Minibinder design against a ubiquitin-like domain-containing protein from Oryzinae

The target is a ubiquitin-like domain-containing protein from Oryzinae, or possibly one domain of it: MSSTPAAADTAETDQADLKPVKAEPGTGPGLITITVTSQTFADVYFAIKPRVKLRRVMDLYCGKHSLDPKTVKFIDDDGRFVRSEQTPEEVGLQDGSTISLAIDQQGGACICEN

Starting minibinder: NFFLKEKYTIKSKKSGKEYTLEVYKNYIRIYVDDRLIAEYKAKKVTGYIIDENGDVLAFKLDGIEHFFIFD

This is the structural model for those sequences.
């Protein structure tokens, strides 16, 4: 038979220490958030580990928008093309970094950003 | 806020790690082995899907699309 005279405060304080992980718009330890933007589609946010290949991001983005990954290219904030075999760490992407869709095929024939 | 907390357990086929997803009207929490690794707060959380392989979670925060890639 257990006696718990501090049960009320113990139960409330048991795991009530400050949560060390709070991510808004959230990433936990070892994750970054990358925003993929374009002239055509709404922004999409990706939470990934810095050592995960960007192929995961590109395939998901293209699948979301029914794009053929072989027909599009992505560029970083410095205007450099990003390759699917690169990782965010290799490219130098940080939490909050953006990559942009660049379409250079038939859809790119009308590259009127205005 | 809906009072029904939706809780999903997802085992990654790639890593074998077990993730827990808690979905509320105003936030999503993601745990690995009972440790919180991500929390997203919004005025409205909608439209969440976990792929069959347990590799990615798609969801919307205030109408904005997010992907969380587990491994």
């Amino acid at each position: 038979m257990s006696s718990t005279p501090a049960a009320a405060d113990t139960a409330e304080t048991d795991q009530a220490d400050l949560k060390p992980v709070k991510a808004e718009p959230g990433t936990g330890p070892g994750l970054i958030t990358i925003t993929v933007t374009s002239q055509t589609f709404a922004d999409v946010y990706f939470a990934i580990k810095p050592r995960v290949k960007l192929r995961r991001v590109m395939d998901l983005y293209c699948g979301k928008h029914s794009l053929d990954p072989k027909t599009v290219k992505f560029i970083d904030d410095d205007g450099r093309f990003v390759r699917s075999e690169q990782t965010p760490e290799e490219v130098g992407l940080q939490d909050g970094s953006t990559i942009s869709l660049a379409i250079d095929q038939q859809g790119g024939a009308c590259i009127c950003e205005n | 806020n809906f009072f029904l907390k939706e809780k999903y357990t997802i085992k990654s086929k790639k890593s074998g790690k077990e993730y827990t997803l808690e979905v509320y009207k105003n936030y999503i929490r993601i745990y690995v082995d009972d440790r919180l690794i991500a929390e997203y707060k919004a005025k409205k959380v909608t439209g969440y899907i976990i792929d069959e392989n347990g590799d990615v979670l798609a969801f919307k925060l205030d109408g904005i699309e997010h992907f969380f890639i587990f491994d």

All structures and binding outcomes here are computed predictions, not measurements.

Round 1 makes Y8M and G54R at binder positions with no stable hold on the target. Predicted affinity rises, and the variant becomes the incumbent, the design on which further mutations are made. M8 stays off the interface, while R54 lies against target L60 and its backbone hydrogen-bonds to target R56. The binder shifts, and its D55 takes over from D71 in bonding to R56. The contacts point to R54, although the mutations are not tested separately.

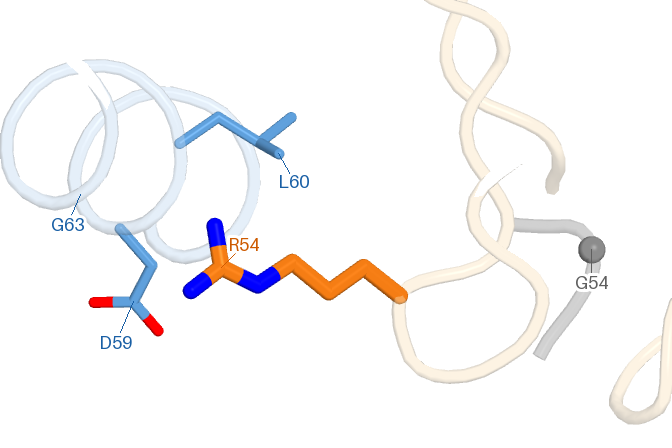
G54R near target D59, L60 and G63, with the old binder overlaid on the new pose, the old side chain gray, the new one orange and target residues blue. In every panel, a dashed line is a polar contact in that particular model; a bond that most other predictions lack is treated as absent in the text.

Round 2 tries R54Y and F68H. Binder R54 touches target R56 and L60, and F68 rests on target L31 and A47. Predicted affinity holds level, so the incumbent stays. Y54 keeps the backbone bond but leaves L60, and H68 only grazes its neighbours. A new salt bridge from binder D71 to target R56 may offset the lost packing.

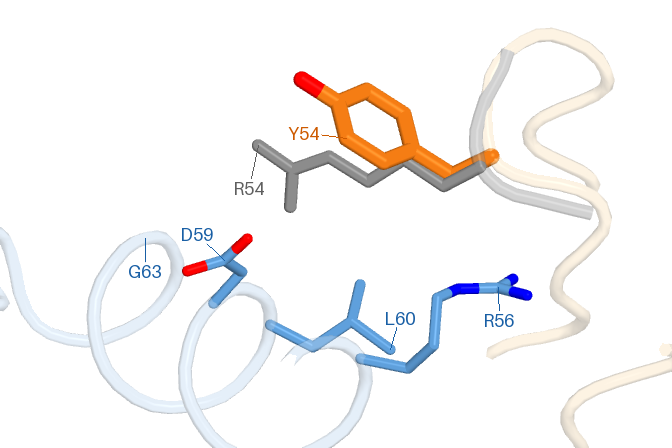
R54Y beside target R56, D59, L60 and G63.

Round 3 pairs V56A with E65Q. Binder V56 sits against target L60, while E65, in the last strand, pairs with the backbone of target Y45, touches V44 and forms a salt bridge with K64. The pair is predicted to be helpful and is kept. A56 still meets L60, and Q65 replaces the salt bridge with a hydrogen bond. The smaller alanine may let the binder settle better, but either mutation could be responsible.

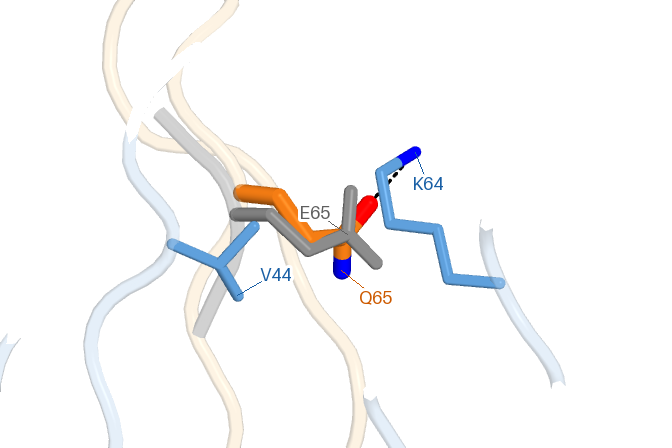
E65Q with target V44 and K64.

Round 4 makes F68A, removing the ring that lies on target L31 and A47. Predicted affinity falls, and F68 is retained. Alanine loses L31 and scarcely reaches A47, suggesting that this hydrophobic patch needs a larger side chain to cover it.

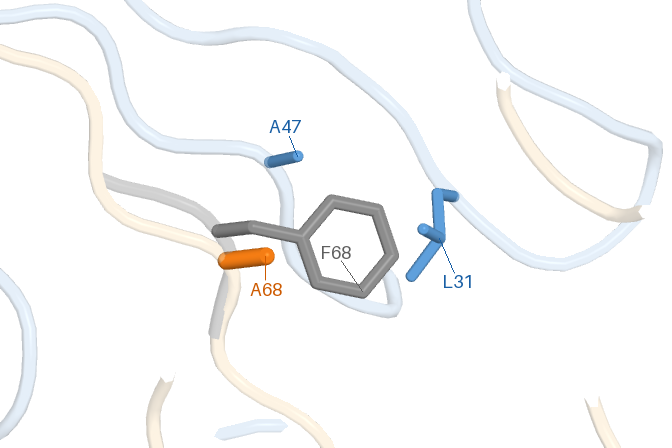
F68A with target L31 and A47.

Round 5 combines K17R, near the like-charged target K49, with H66E, where histidine rests on target Y45. Predicted affinity falls sharply, and both are dropped. The new residues keep the same neighbours, so the contacts offer no clear explanation. A carboxylate may suit the tyrosine ring poorly, and binder K14 now sits close to target R56, which could add repulsion.

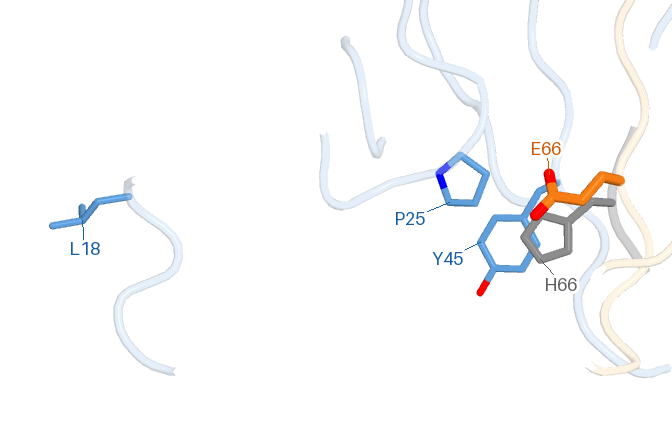
H66E among target L18, P25 and Y45.

Round 6 restores two starting residues with R54G and Q65E. Binder R54 contacts target R56 and L60, and Q65 hydrogen-bonds to target K64. The change is predicted to be harmless but brings no gain and is not adopted. G54 gives up L60, and E65 regains its salt bridge. Binder D51 now meets target L60 and binder D55 forms a salt bridge with target R56, perhaps compensating.

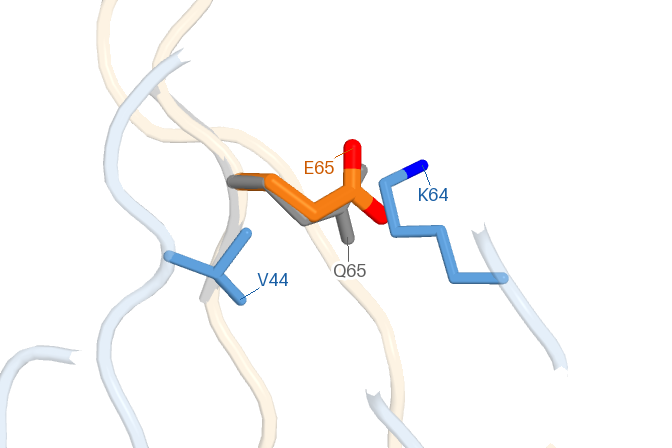
Q65E beside target V44 and K64, with the old binder overlaid on the new pose.

Round 7 introduces K41R, at a position with no stable contact, and A56Q, where alanine touches target L60. The pair is predicted to be harmful and is discarded. R41 brushes target V21, and Q56 adds a hydrogen bond to target R56. However, binder R54, D55 and I69 lose their contacts with target L60, R56 and V57, respectively. The longer glutamine may crowd the target helix that carries these residues.

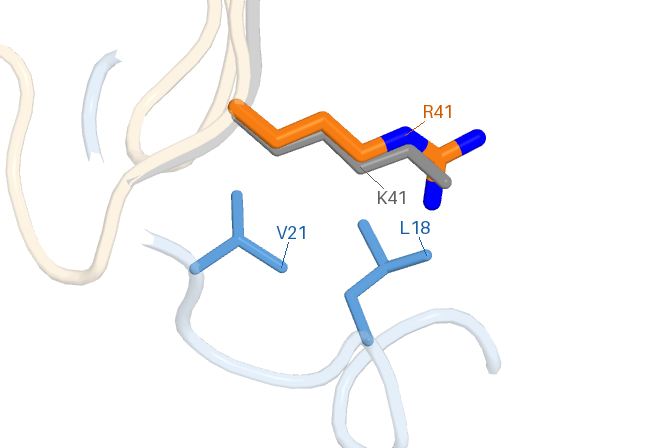
K41R near target L18 and V21, with the old binder overlaid on the new pose.

Round 8 makes F70L in the binder's tail, where the backbone hydrogen-bonds to target R56. Predicted affinity rises, giving a new incumbent. L70 keeps that bond, and in the adjusted pose binder Y40 rests on target G26. The local contacts do not explain the gain, though a smaller side chain may allow a better overall fit.

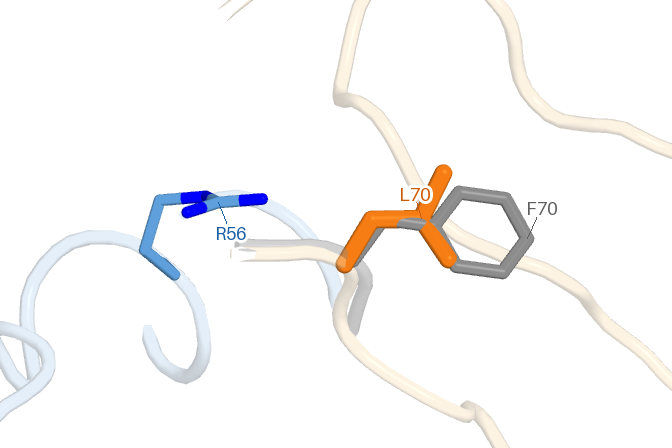
F70L beside target R56, with the old binder overlaid on the new pose.

Round 9 tests L36R and I69S. Binder L36 touches target V21, while I69 pairs with the backbone of target A47 and nestles among I48, R56, V57 and L60. Predicted affinity falls steeply, and the incumbent stands. The variant cannot be placed reliably on the target, so its contacts are unknown. A small polar serine in a largely hydrophobic pocket is the likelier cause, though R36 may contribute.

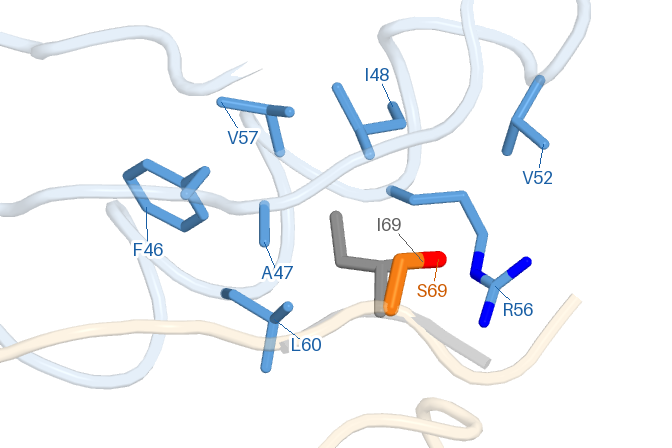
I69S among target A47, I48, R56, V57 and L60, with the variant overlaid on the earlier design's pose.

Round 10 joins D51R, at the fringe of target L60, with H66Y, which faces target Y45. Together they are predicted to be very harmful, and neither is kept. Both positions retain their contacts, but the binder moves, its R54 losing target R56 and L60 and its Y40 losing target G26. Extra bulk at either site, or a positive charge near binder R54, could be what displaces it.

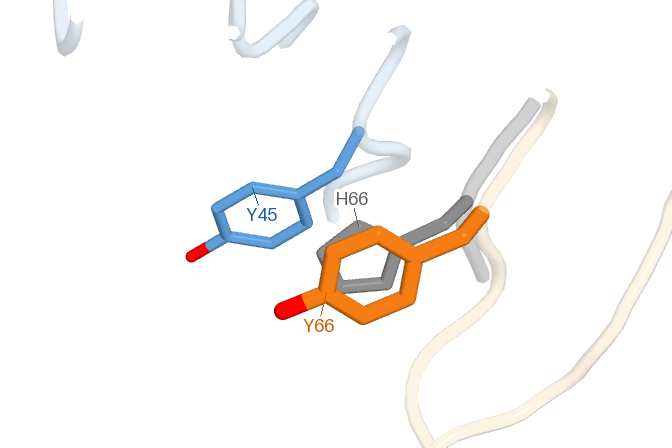
H66Y with target Y45.

Round 11 makes L36V and R54N, changing residues that touch target V21 and target R56 and L60, respectively. Predicted affinity is about the same, leaving the incumbent in place. V36 loses V21, while N54 keeps both the backbone bond and the L60 contact. Arginine's charge therefore seems dispensable here.

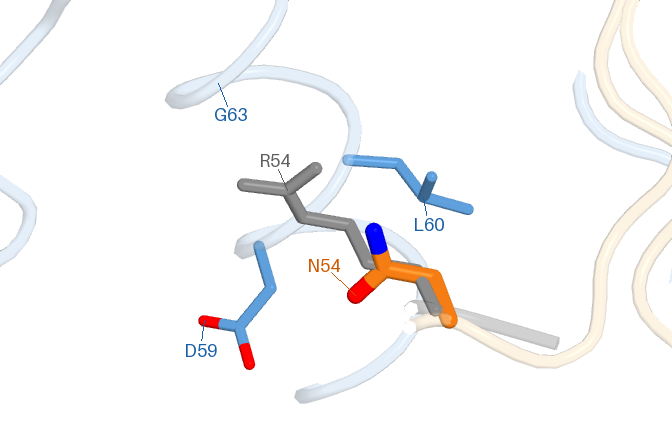
R54N near target D59, L60 and G63.

Round 12 tries L36K and F67I. Binder L36 touches target V21, and F67 lies across target V44, F46, L60 and K64 while pairing with the backbone of Y45 and A47. The mutations are predicted to be harmless, though they are not carried forward. K36 has no lasting contact, I67 keeps everything except K64, and binder I69 picks up target F46. A branched hydrophobic residue can apparently stand in for the ring.

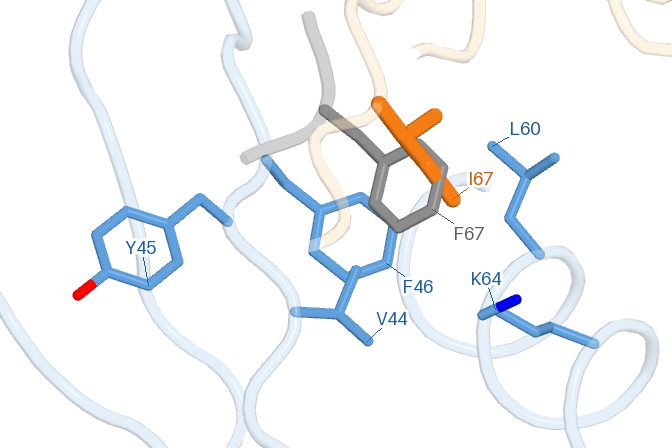
F67I among target V44, Y45, F46, L60 and K64.

Round 13 makes K17H, replacing a positive charge near target K49. There is little change in predicted affinity, and K17 stays. Histidine makes no stable contact, so the repulsion it removes is probably minor.

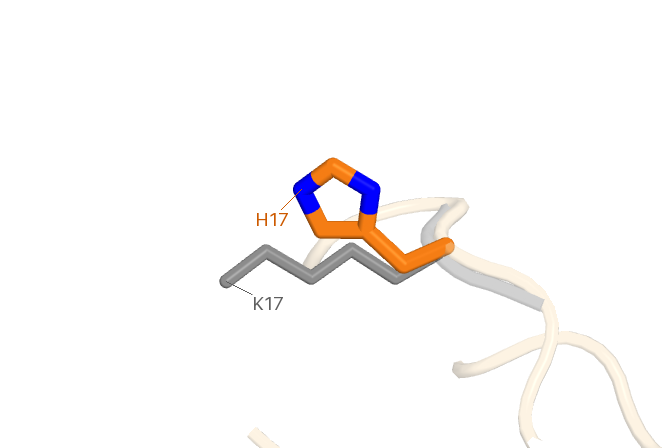
K17H, with the old binder overlaid on the new pose and no target residue near enough to draw.

Round 14 combines D34G, in a loop without stable target contact, with Q65E, where glutamine hydrogen-bonds to target K64. Predicted affinity falls, and the pair is set aside. E65 forms the salt bridge again, but binder Y40 leaves target G26. Either a more flexible loop or a pose altered by the glutamate could account for the loss.

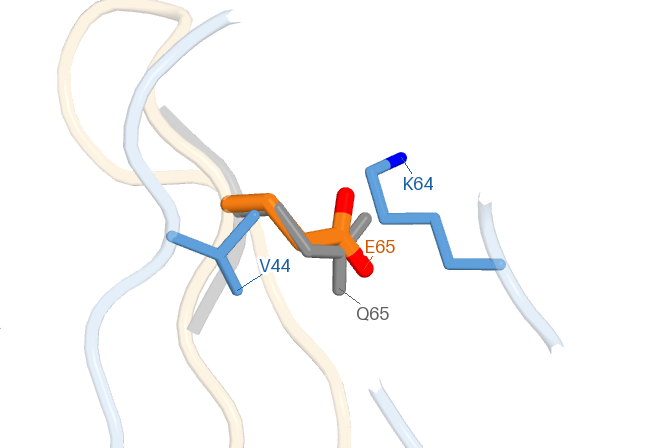
Q65E next to target V44 and K64.

Round 15 tests K41A and D55Y. Binder K41 grazes target P25, and the D55 backbone bonds to target R56. The variant loses predicted affinity and is not kept. A41 no longer reaches the target, while Y55 preserves the backbone bond. Removing a negative charge near R56 is a plausible cost, but it is not isolated from K41A.

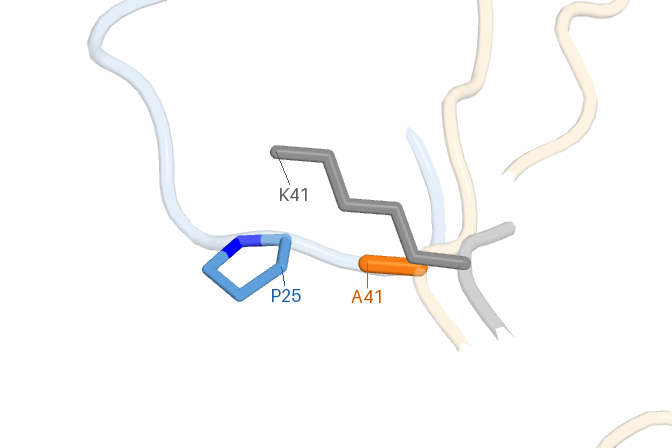
K41A with target P25.

Round 16 repeats R54G and Q65E, now on the incumbent carrying L70. As before, binder R54 touches target R56 and L60, and Q65 bonds to target K64. Predicted affinity falls a long way, so the incumbent is retained. G54 again loses L60 and E65 regains the salt bridge, but the compensating contacts of round 6 do not appear, and binder I69 slips from target V57 and L60 toward A47. The cost of this pair seems to depend on how the rest of the binder sits.

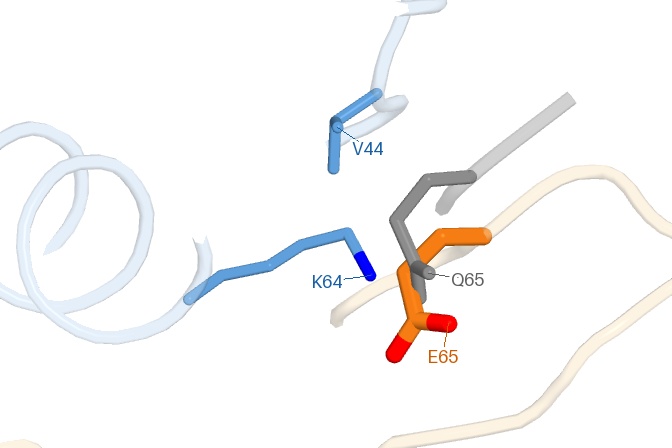
Q65E alongside target V44 and K64.

Round 17 makes L36M, where leucine touches target V21. Predicted affinity is essentially unchanged, and L36 remains. Methionine loses V21, suggesting, as in rounds 11 and 12, that this contact contributes little.

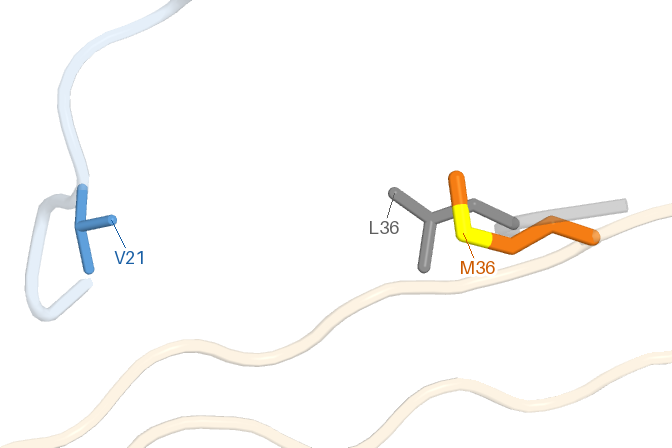
L36M with target V21.

The best design is the incumbent from round 8, carrying Y8M, G54R, V56A, E65Q and F70L. Its interface is confidently modelled, and its predicted affinity is far above that of the start.

Final sequence: NFFLKEKMTIKSKKSGKEYTLEVYKNYIRIYVDDRLIAEYKAKKVTGYIIDENRDALAFKLDGIQHFFILD

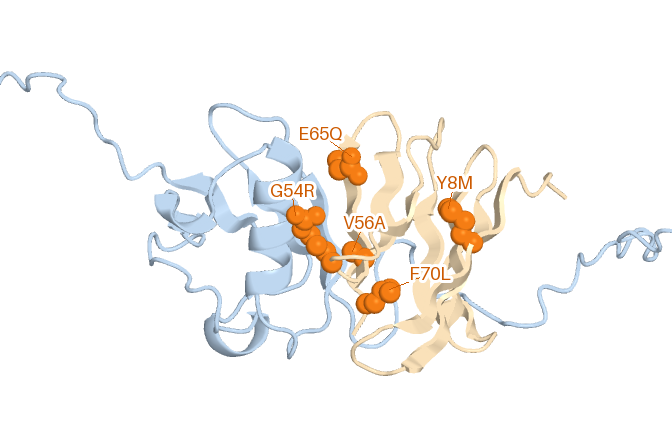
The final complex, with the target pale blue, the binder pale orange and side chains that differ from the start as orange spheres.

The predictions favor a binder whose strand at positions 64 to 69 pairs with the target backbone at Y45 and A47 and supplies hydrophobic side chains. Binder position 67 accepts phenylalanine or isoleucine against target V44, F46 and L60. Phenylalanine at 68 covers target L31 and A47, and isoleucine at 69 fills the space between target I48 and the helix. Histidine is the safest choice at 66, since the glutamate and tyrosine variants, each with a second mutation, fare much worse.

Around target R56 and L60, the favored binder has a side chain at 54 that reaches L60, such as arginine or asparagine, along with aspartate at 55, a small residue at 56 and leucine rather than phenylalanine at 70. Glutamine serves at 65, where a salt bridge to target K64 shows no predicted advantage, and binder positions 17 and 36 tolerate some change. The predictions argue against trimming 68 to alanine and, less directly, against a small polar residue at 69, a long side chain at 56, or glycine at 54 with glutamate at 65 once L70 is present.